# Nanobody design against CutA1

The target is CutA1, a divalent ion tolerance protein from the Parcubacteria group.

Target sequence: MVLVSVTFPTMSEARRFSKKLVRQRLAACVNIHPIESIYWWKGKLVHTQEAIAEAKTVNGKVSAIKRFVQKNHSDQIPAVIVTSVRDTLSSYRKWVAIETHKHARS

Starting nanobody, numbered sequentially: EVQLVESGGGVVQPGGSLRLSCVASRISYNFNSAAWYRQTPGNQRDWLATIKGPDLLHYADSVKGRFTVSRDNAKNTVYLQMNSLRPEDTALYYCRDGPRSYWGQGTLVTVSS

Backbone model:
């Protein structure tokens, strides 16, 4: 089981992405959070509001998610981070595996 | 440093058209990816359209068929052609060039009878 985190400039982009991932069985669940981002940009400390979509999925779906992001994300170089899940409830791991191995209906 | 400046907003009647422009401050700038957003008071910015590479165009369902994004690299400009405008299109409009760095000032579009 892995988490795939993708950052978006807006909540509307994060929601659209998340719905598509779940409909295509690329993720079992996507948690969407408004975030604040702080970073240096051209000598200024930037403070901005963004959104993060955190997809719960399996290793076998990671390449497809990356391709989907590359095609559809508004940023040319989007932030996509994959994190290995060391441990979780066995029932939750099974649910994620089941939902990501179902066939997409479209 | 590159700044993006939105322009072309104004007051228009329902069913009317406007073309918004997004101009980069550096003449050698190349738009590889650009997106348009809008914001109403009290709400977050909503994504409208993305142009990515030479031929990838994506639109939000609310504007598909009415809005068209285009790019003119010779002028360092990205456009949003807005047709069949509705009162709910009244907003402050922004462009962004893909890197997560900053938002422009925006340009105000008012659609009213």

Every structure and outcome here is a computed prediction, and none has been confirmed by experiment.

## Across the CDR loops

Problem: How does the starting nanobody respond to the CDR2 swap K52→F?

Solution: The candidate ranks worse. An aromatic ring replaces a positive charge, but neither design docks reliably, so contacts cannot explain the result.

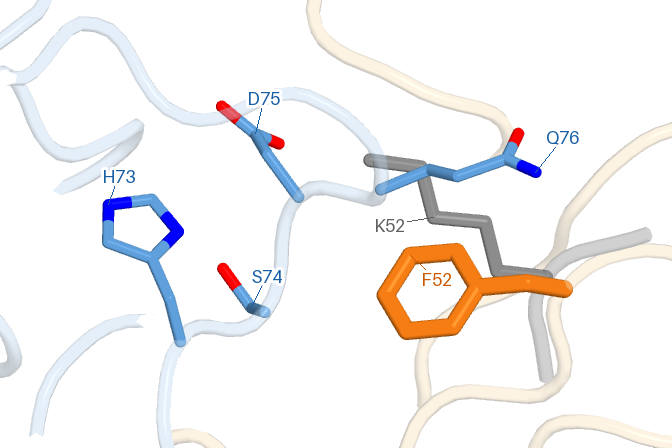
K52→F near target H73 to Q76, with the designs superimposed, the old side chain gray, the new one orange and target residues blue. Here and below, any dashes link polar atoms that lie close in one sampled model; only those that persist from model to model count as bonds in the text.

Problem: What does S33→D do in CDR1?

Solution: Adding this negative charge is predicted to be harmful. The binder's placement stays uncertain, leaving the cause unknown.

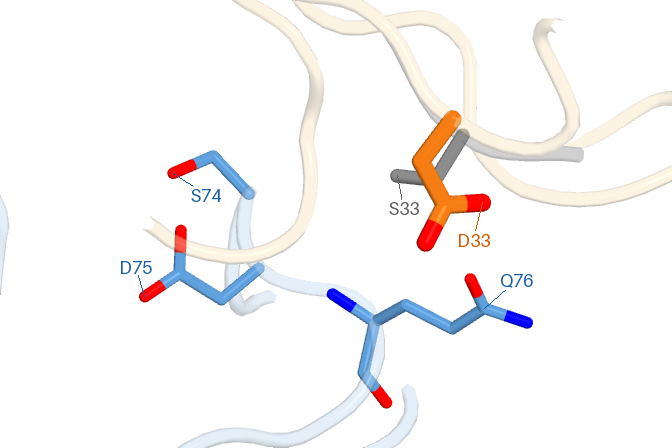
S33→D with target S74, D75 and Q76.

Problem: How do R100→N and S101→W fare together in CDR3?

Solution: They are predicted to be tolerated. The broad W101 ring rests against target Y39 and W41, and N100 grazes W41, yet the ranking hardly moves. The starting design remains the running best.

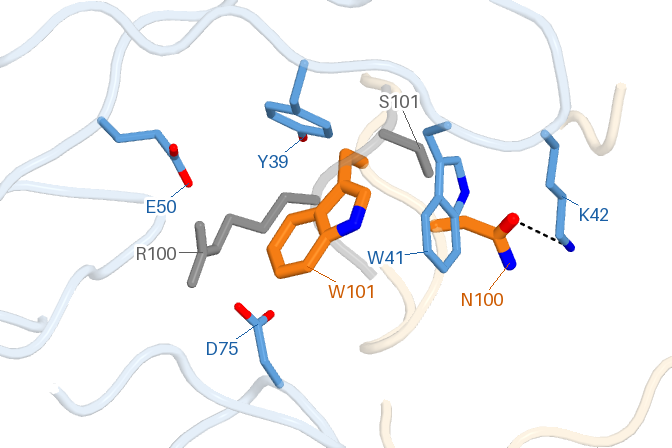
R100→N and S101→W near target Y39, W41 and K42.

Problem: What follows from R96→N in CDR3?

Solution: The candidate underperforms in silico. It gives up a long, positive side chain, but there is no dependable complex to interpret.

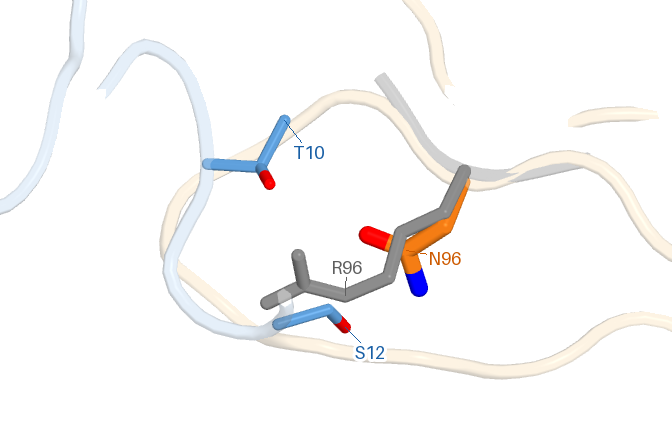
R96→N near target T10 and S12.

Problem: What happens with S33→N in CDR1 plus P99→R in CDR3?

Solution: The pair scores far above the start and becomes the running best. A defined complex emerges, with N33 against target Q76 and R99 against target W41. Asparagine offers an amide for hydrogen bonding, while arginine suits aromatic surfaces and frees the backbone from proline's ring. Neither swap can be credited alone.

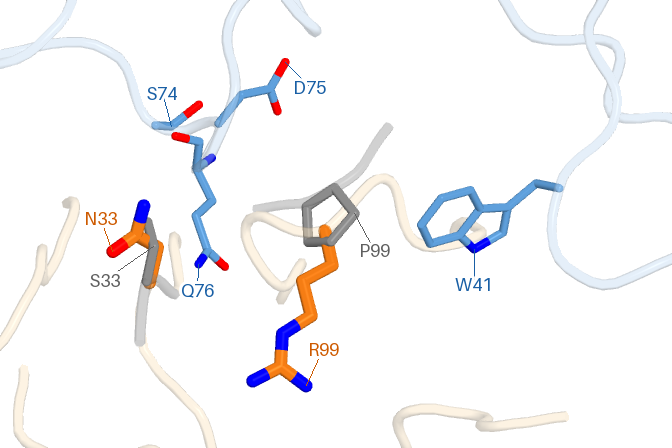
S33→N and P99→R with target W41, S74, D75 and Q76.

## CDR2 and CDR3

Problem: How does CDR2 take K52→L with H58→S?

Solution: This candidate ranks far worse. Binder K52 hydrogen-bonds to the target backbone at Q70, H73 and D75 and lies along K71 and H73. Binder H58 bonds to the backbone of target K71 and touches N72. Leucine cannot make such bonds and serine has little reach, which may explain why the model no longer places the binder reliably.

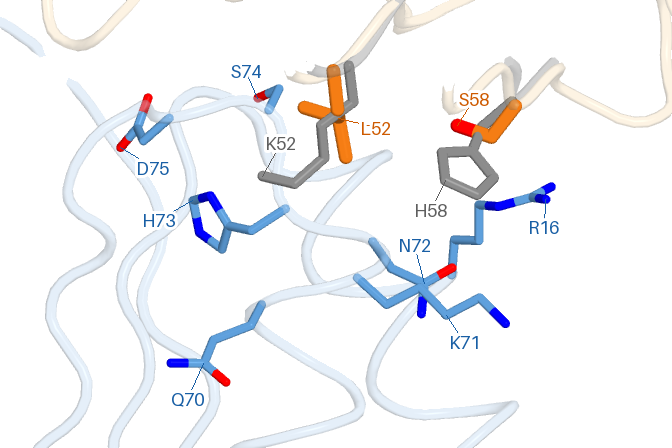
K52→L and H58→S with target R16 and Q70 to D75.

Problem: What comes of T50→D in CDR2 with Y102→W in CDR3?

Solution: The combination is predicted to be harmless, without earning a place. T50 sits against target S74, whereas D50 only brushes N72 and S74. W102 meets target V46, where tyrosine had no lasting contact. Binder E1 reaches target K42 and N33 bonds to the S74 backbone, but H58 leaves N72.

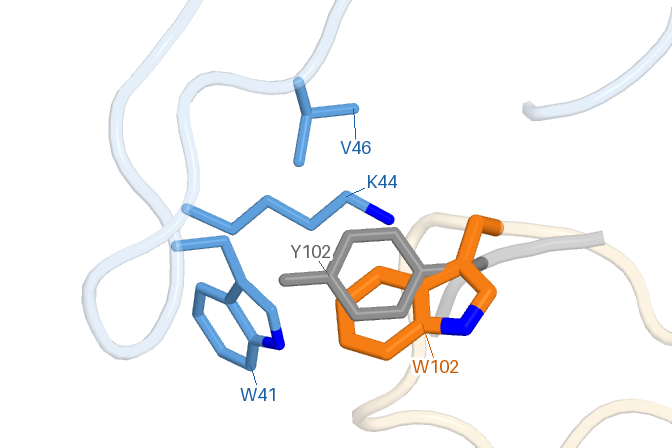
Y102→W, one of the paired swaps, with target W41, K44 and V46.

Problem: And Y102→W alone?

Solution: It ranks level with the running best. The larger ring just skims target W41, suggesting that extra bulk finds little use here.

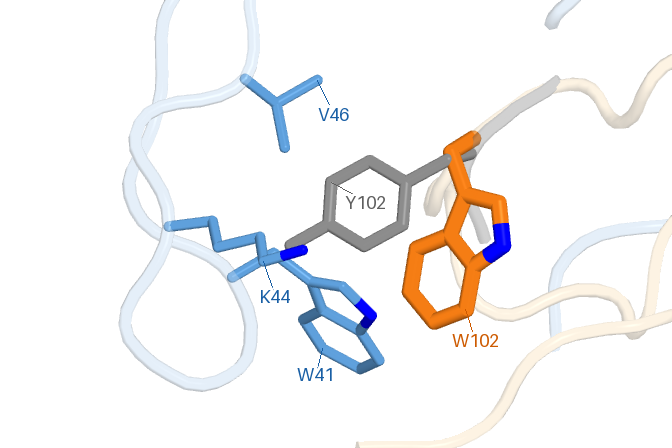
Y102→W with target W41, K44 and V46.

Problem: How does CDR3 handle R96→H with Y102→T?

Solution: The pair is predicted to be severely damaging, and the docking becomes uncertain. R96 lies against target P9 and forms a salt bridge with D75, which the shorter, mostly neutral histidine is unlikely to reproduce. Y102 has no persistent contact, so R96 is the likelier cause, though unproven.

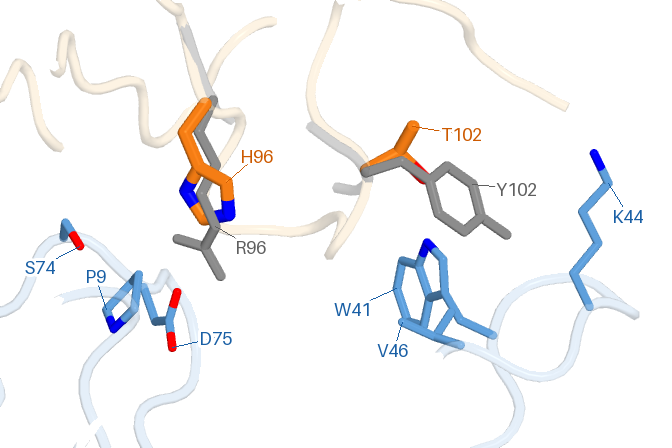
R96→H and Y102→T superimposed on the earlier complex, with target P9, W41, V46 and D75.

Problem: What does K52→F do now that N33 and R99 are present?

Solution: It scores far below the running best, with no trustworthy complex. Lysine's amine suits the backbone carbonyls of target Q70, H73 and D75, around the end of a helix. Phenylalanine offers them no hydrogen bond, which probably accounts for the drop.

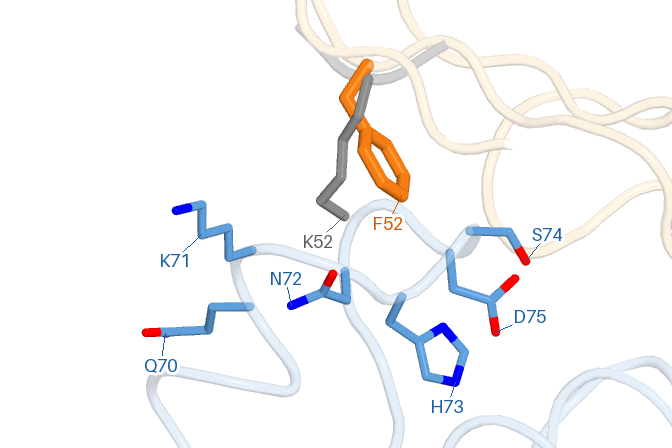
K52→F superimposed on the earlier complex, with target Q70 to D75.

## CDR1, CDR2 and the base of CDR3

Problem: What is the effect of N32→T in CDR1?

Solution: The swap is predicted to be tolerated and is not kept. Threonine sits more closely against target Q76 than asparagine does, and the binder's R99 backbone gains a hydrogen bond to W41. Either small polar residue seems adequate.

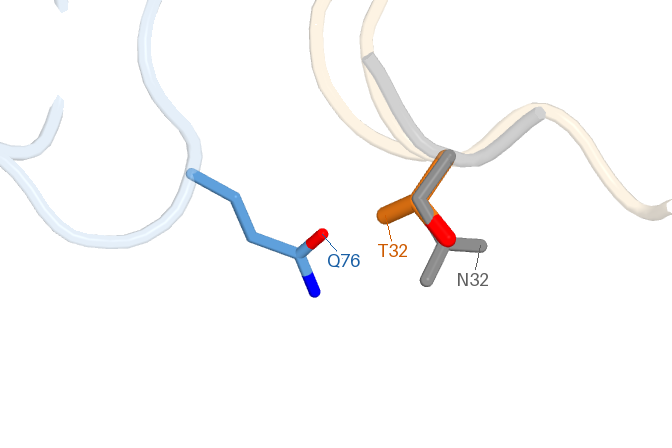
N32→T with target Q76.

Problem: How does H58→D fare in CDR2?

Solution: It outperforms the running best in silico and takes its place. Histidine's contacts with target K71 and N72 give way to salt bridges with R16 and K20, so a negative charge appears to suit that positive helix face. Binder L56 now touches N72, and the R99 and R100 backbones bond to target W41 and Y39 respectively, although N33 slips off Q76.

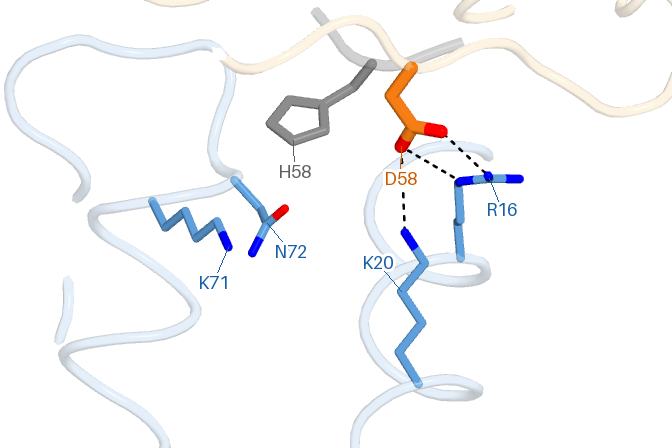
H58→D with target R16, K20, K71 and N72.

Problem: What results from A35→P with R96→T?

Solution: The candidate underperforms heavily in silico and loses its defined placement. A35, at the end of CDR1, only grazes target S74, but proline could distort the binder's strand. Threonine cannot replace R96's salt bridge to target D75 and may fall short of P9. Either swap could be responsible.

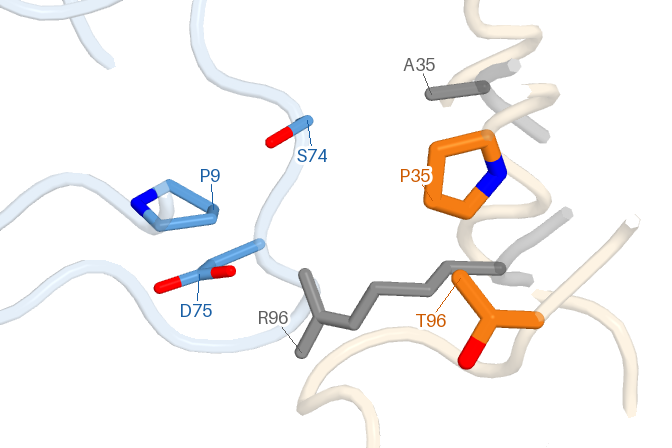
A35→P and R96→T with target P9, S74 and D75.

Problem: With D58 in place, how does K52→F rank?

Solution: Far worse, and the docking is again unreliable. Here K52 bonds to the backbone of target Q70 and H73 and rests on K71 and H73. The D58 salt bridges apparently cannot compensate for its removal.

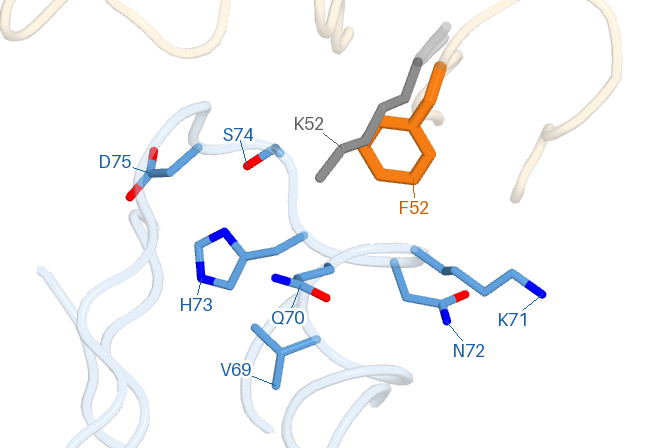
K52→F with target V69 to D75.

## Around the loops of the binding face

Problem: What does F31→D do in CDR1?

Solution: It is predicted to be advantageous and joins the running best. Neither side chain holds a contact with the target, so the effect is presumably indirect, perhaps through loop shape. Nearby N33 gains hydrogen bonds with target S74 and Q76 and settles against Q76. Meanwhile, binder L56 leaves N72, and the salt bridges from binder D58 to K20 and binder D61 to R16 disappear.

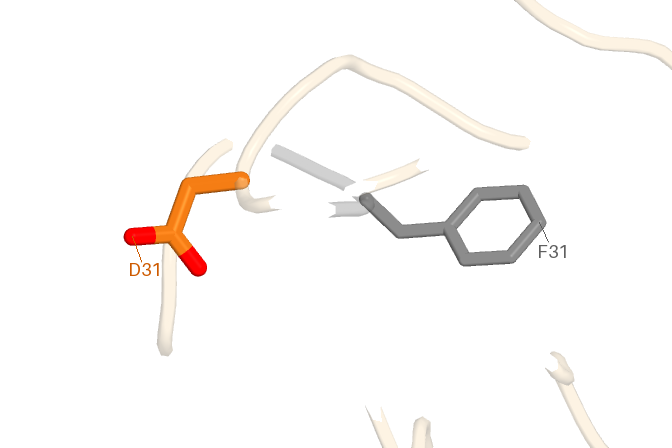
F31→D, with no target residue close enough to draw.

Problem: How does the design carrying D31 respond to K52→F?

Solution: It ranks worse, though a defined complex survives. The ring leans on target N72 and H73 but lacks lysine's bonds to the Q70 and H73 backbone. Binder N33, R96 and R99 also lose hydrogen bonds to target D75, S74 and W41 respectively. A restored salt bridge from D58 to target K20, and Y102 meeting target W41, seem insufficient compensation.

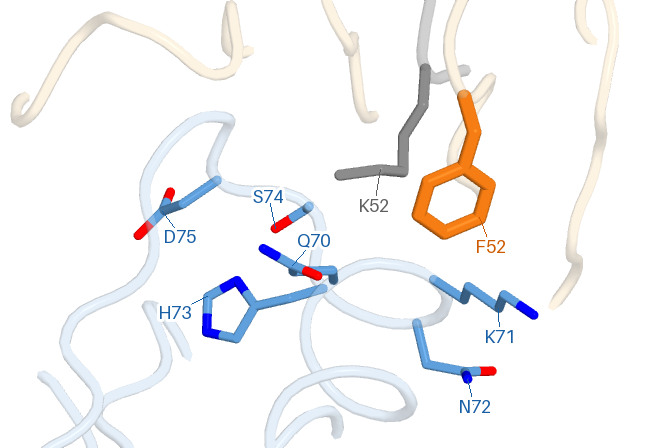
K52→F with target Q70 to D75.

Problem: What about S28→N in CDR1?

Solution: The swap is predicted to be harmless and is left behind. Both residues are small and polar, and neither engages the target consistently.

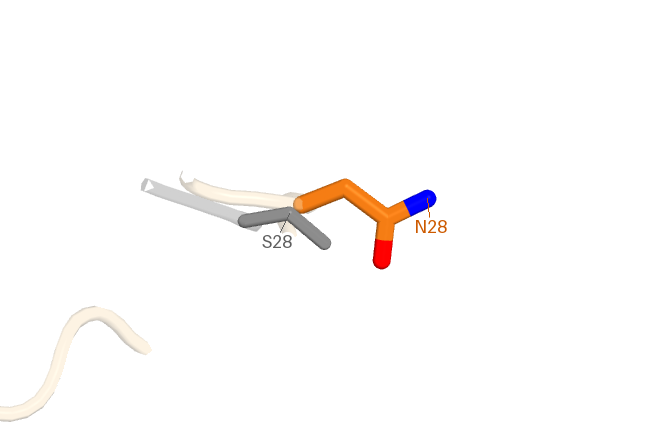
S28→N, with no target residue close enough to draw.

Problem: How does R100→Y fare in CDR3?

Solution: It scores on a par with the running best, which stays. R100 lies against target W41, whereas Y100 bonds to W41 through its backbone and rests on K42. Binder K52 gains a bond to the K71 backbone, while R96 and R99 lose theirs to S74 and W41. The changes appear to cancel.

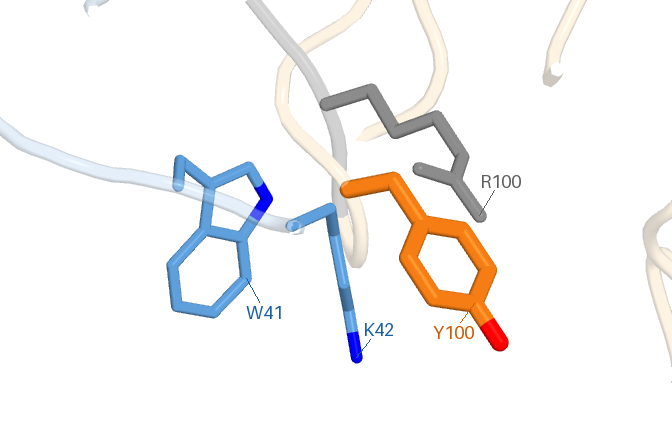
R100→Y with target W41 and K42.

## What CutA1 wants from a binder

The best design carries F31→D, S33→N, H58→D and P99→R. It ranks far better than the start, and its predicted interface is moderately confident.

Final sequence: EVQLVESGGGVVQPGGSLRLSCVASRISYNDNNAAWYRQTPGNQRDWLATIKGPDLLDYADSVKGRFTVSRDNAKNTVYLQMNSLRPEDTALYYCRDGRRSYWGQGTLVTVSS

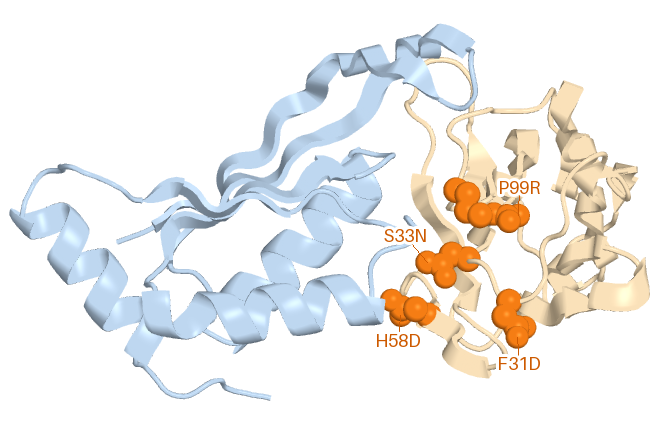
The final complex, with the target pale blue, the binder pale orange and side chains that differ from the start as orange spheres.

The predictions favor polar partners for the target stretch from Q70 to Q76. Binder K52 supplies a long hydrogen-bond donor for the Q70 and H73 backbone, and N33 supplies an amide for the backbone of S74 and D75. R96 brings a long, positive side chain to D75, while G98 pairs backbone to backbone with Q76.

On the target's positive helix face, the predictions favor an acid at binder position 58, opposite R16. Framework residues Y37, Q44 and W47 cover target T10 to R16, though none was varied. Binder R99 to Y102 meet target Y39, W41 and K44, with R99 favored in combination with N33. Away from direct contact, aspartate is preferred to phenylalanine at binder position 31.

Binder positions 28, 32, 50, 100, 101 and 102 each tolerate a substitution, but extra aromatic bulk in CDR3 brings no predicted gain. The predictions argue most clearly against a hydrophobic replacement for K52. They also discourage shortening R96, although that evidence comes from paired swaps or uncertain complexes.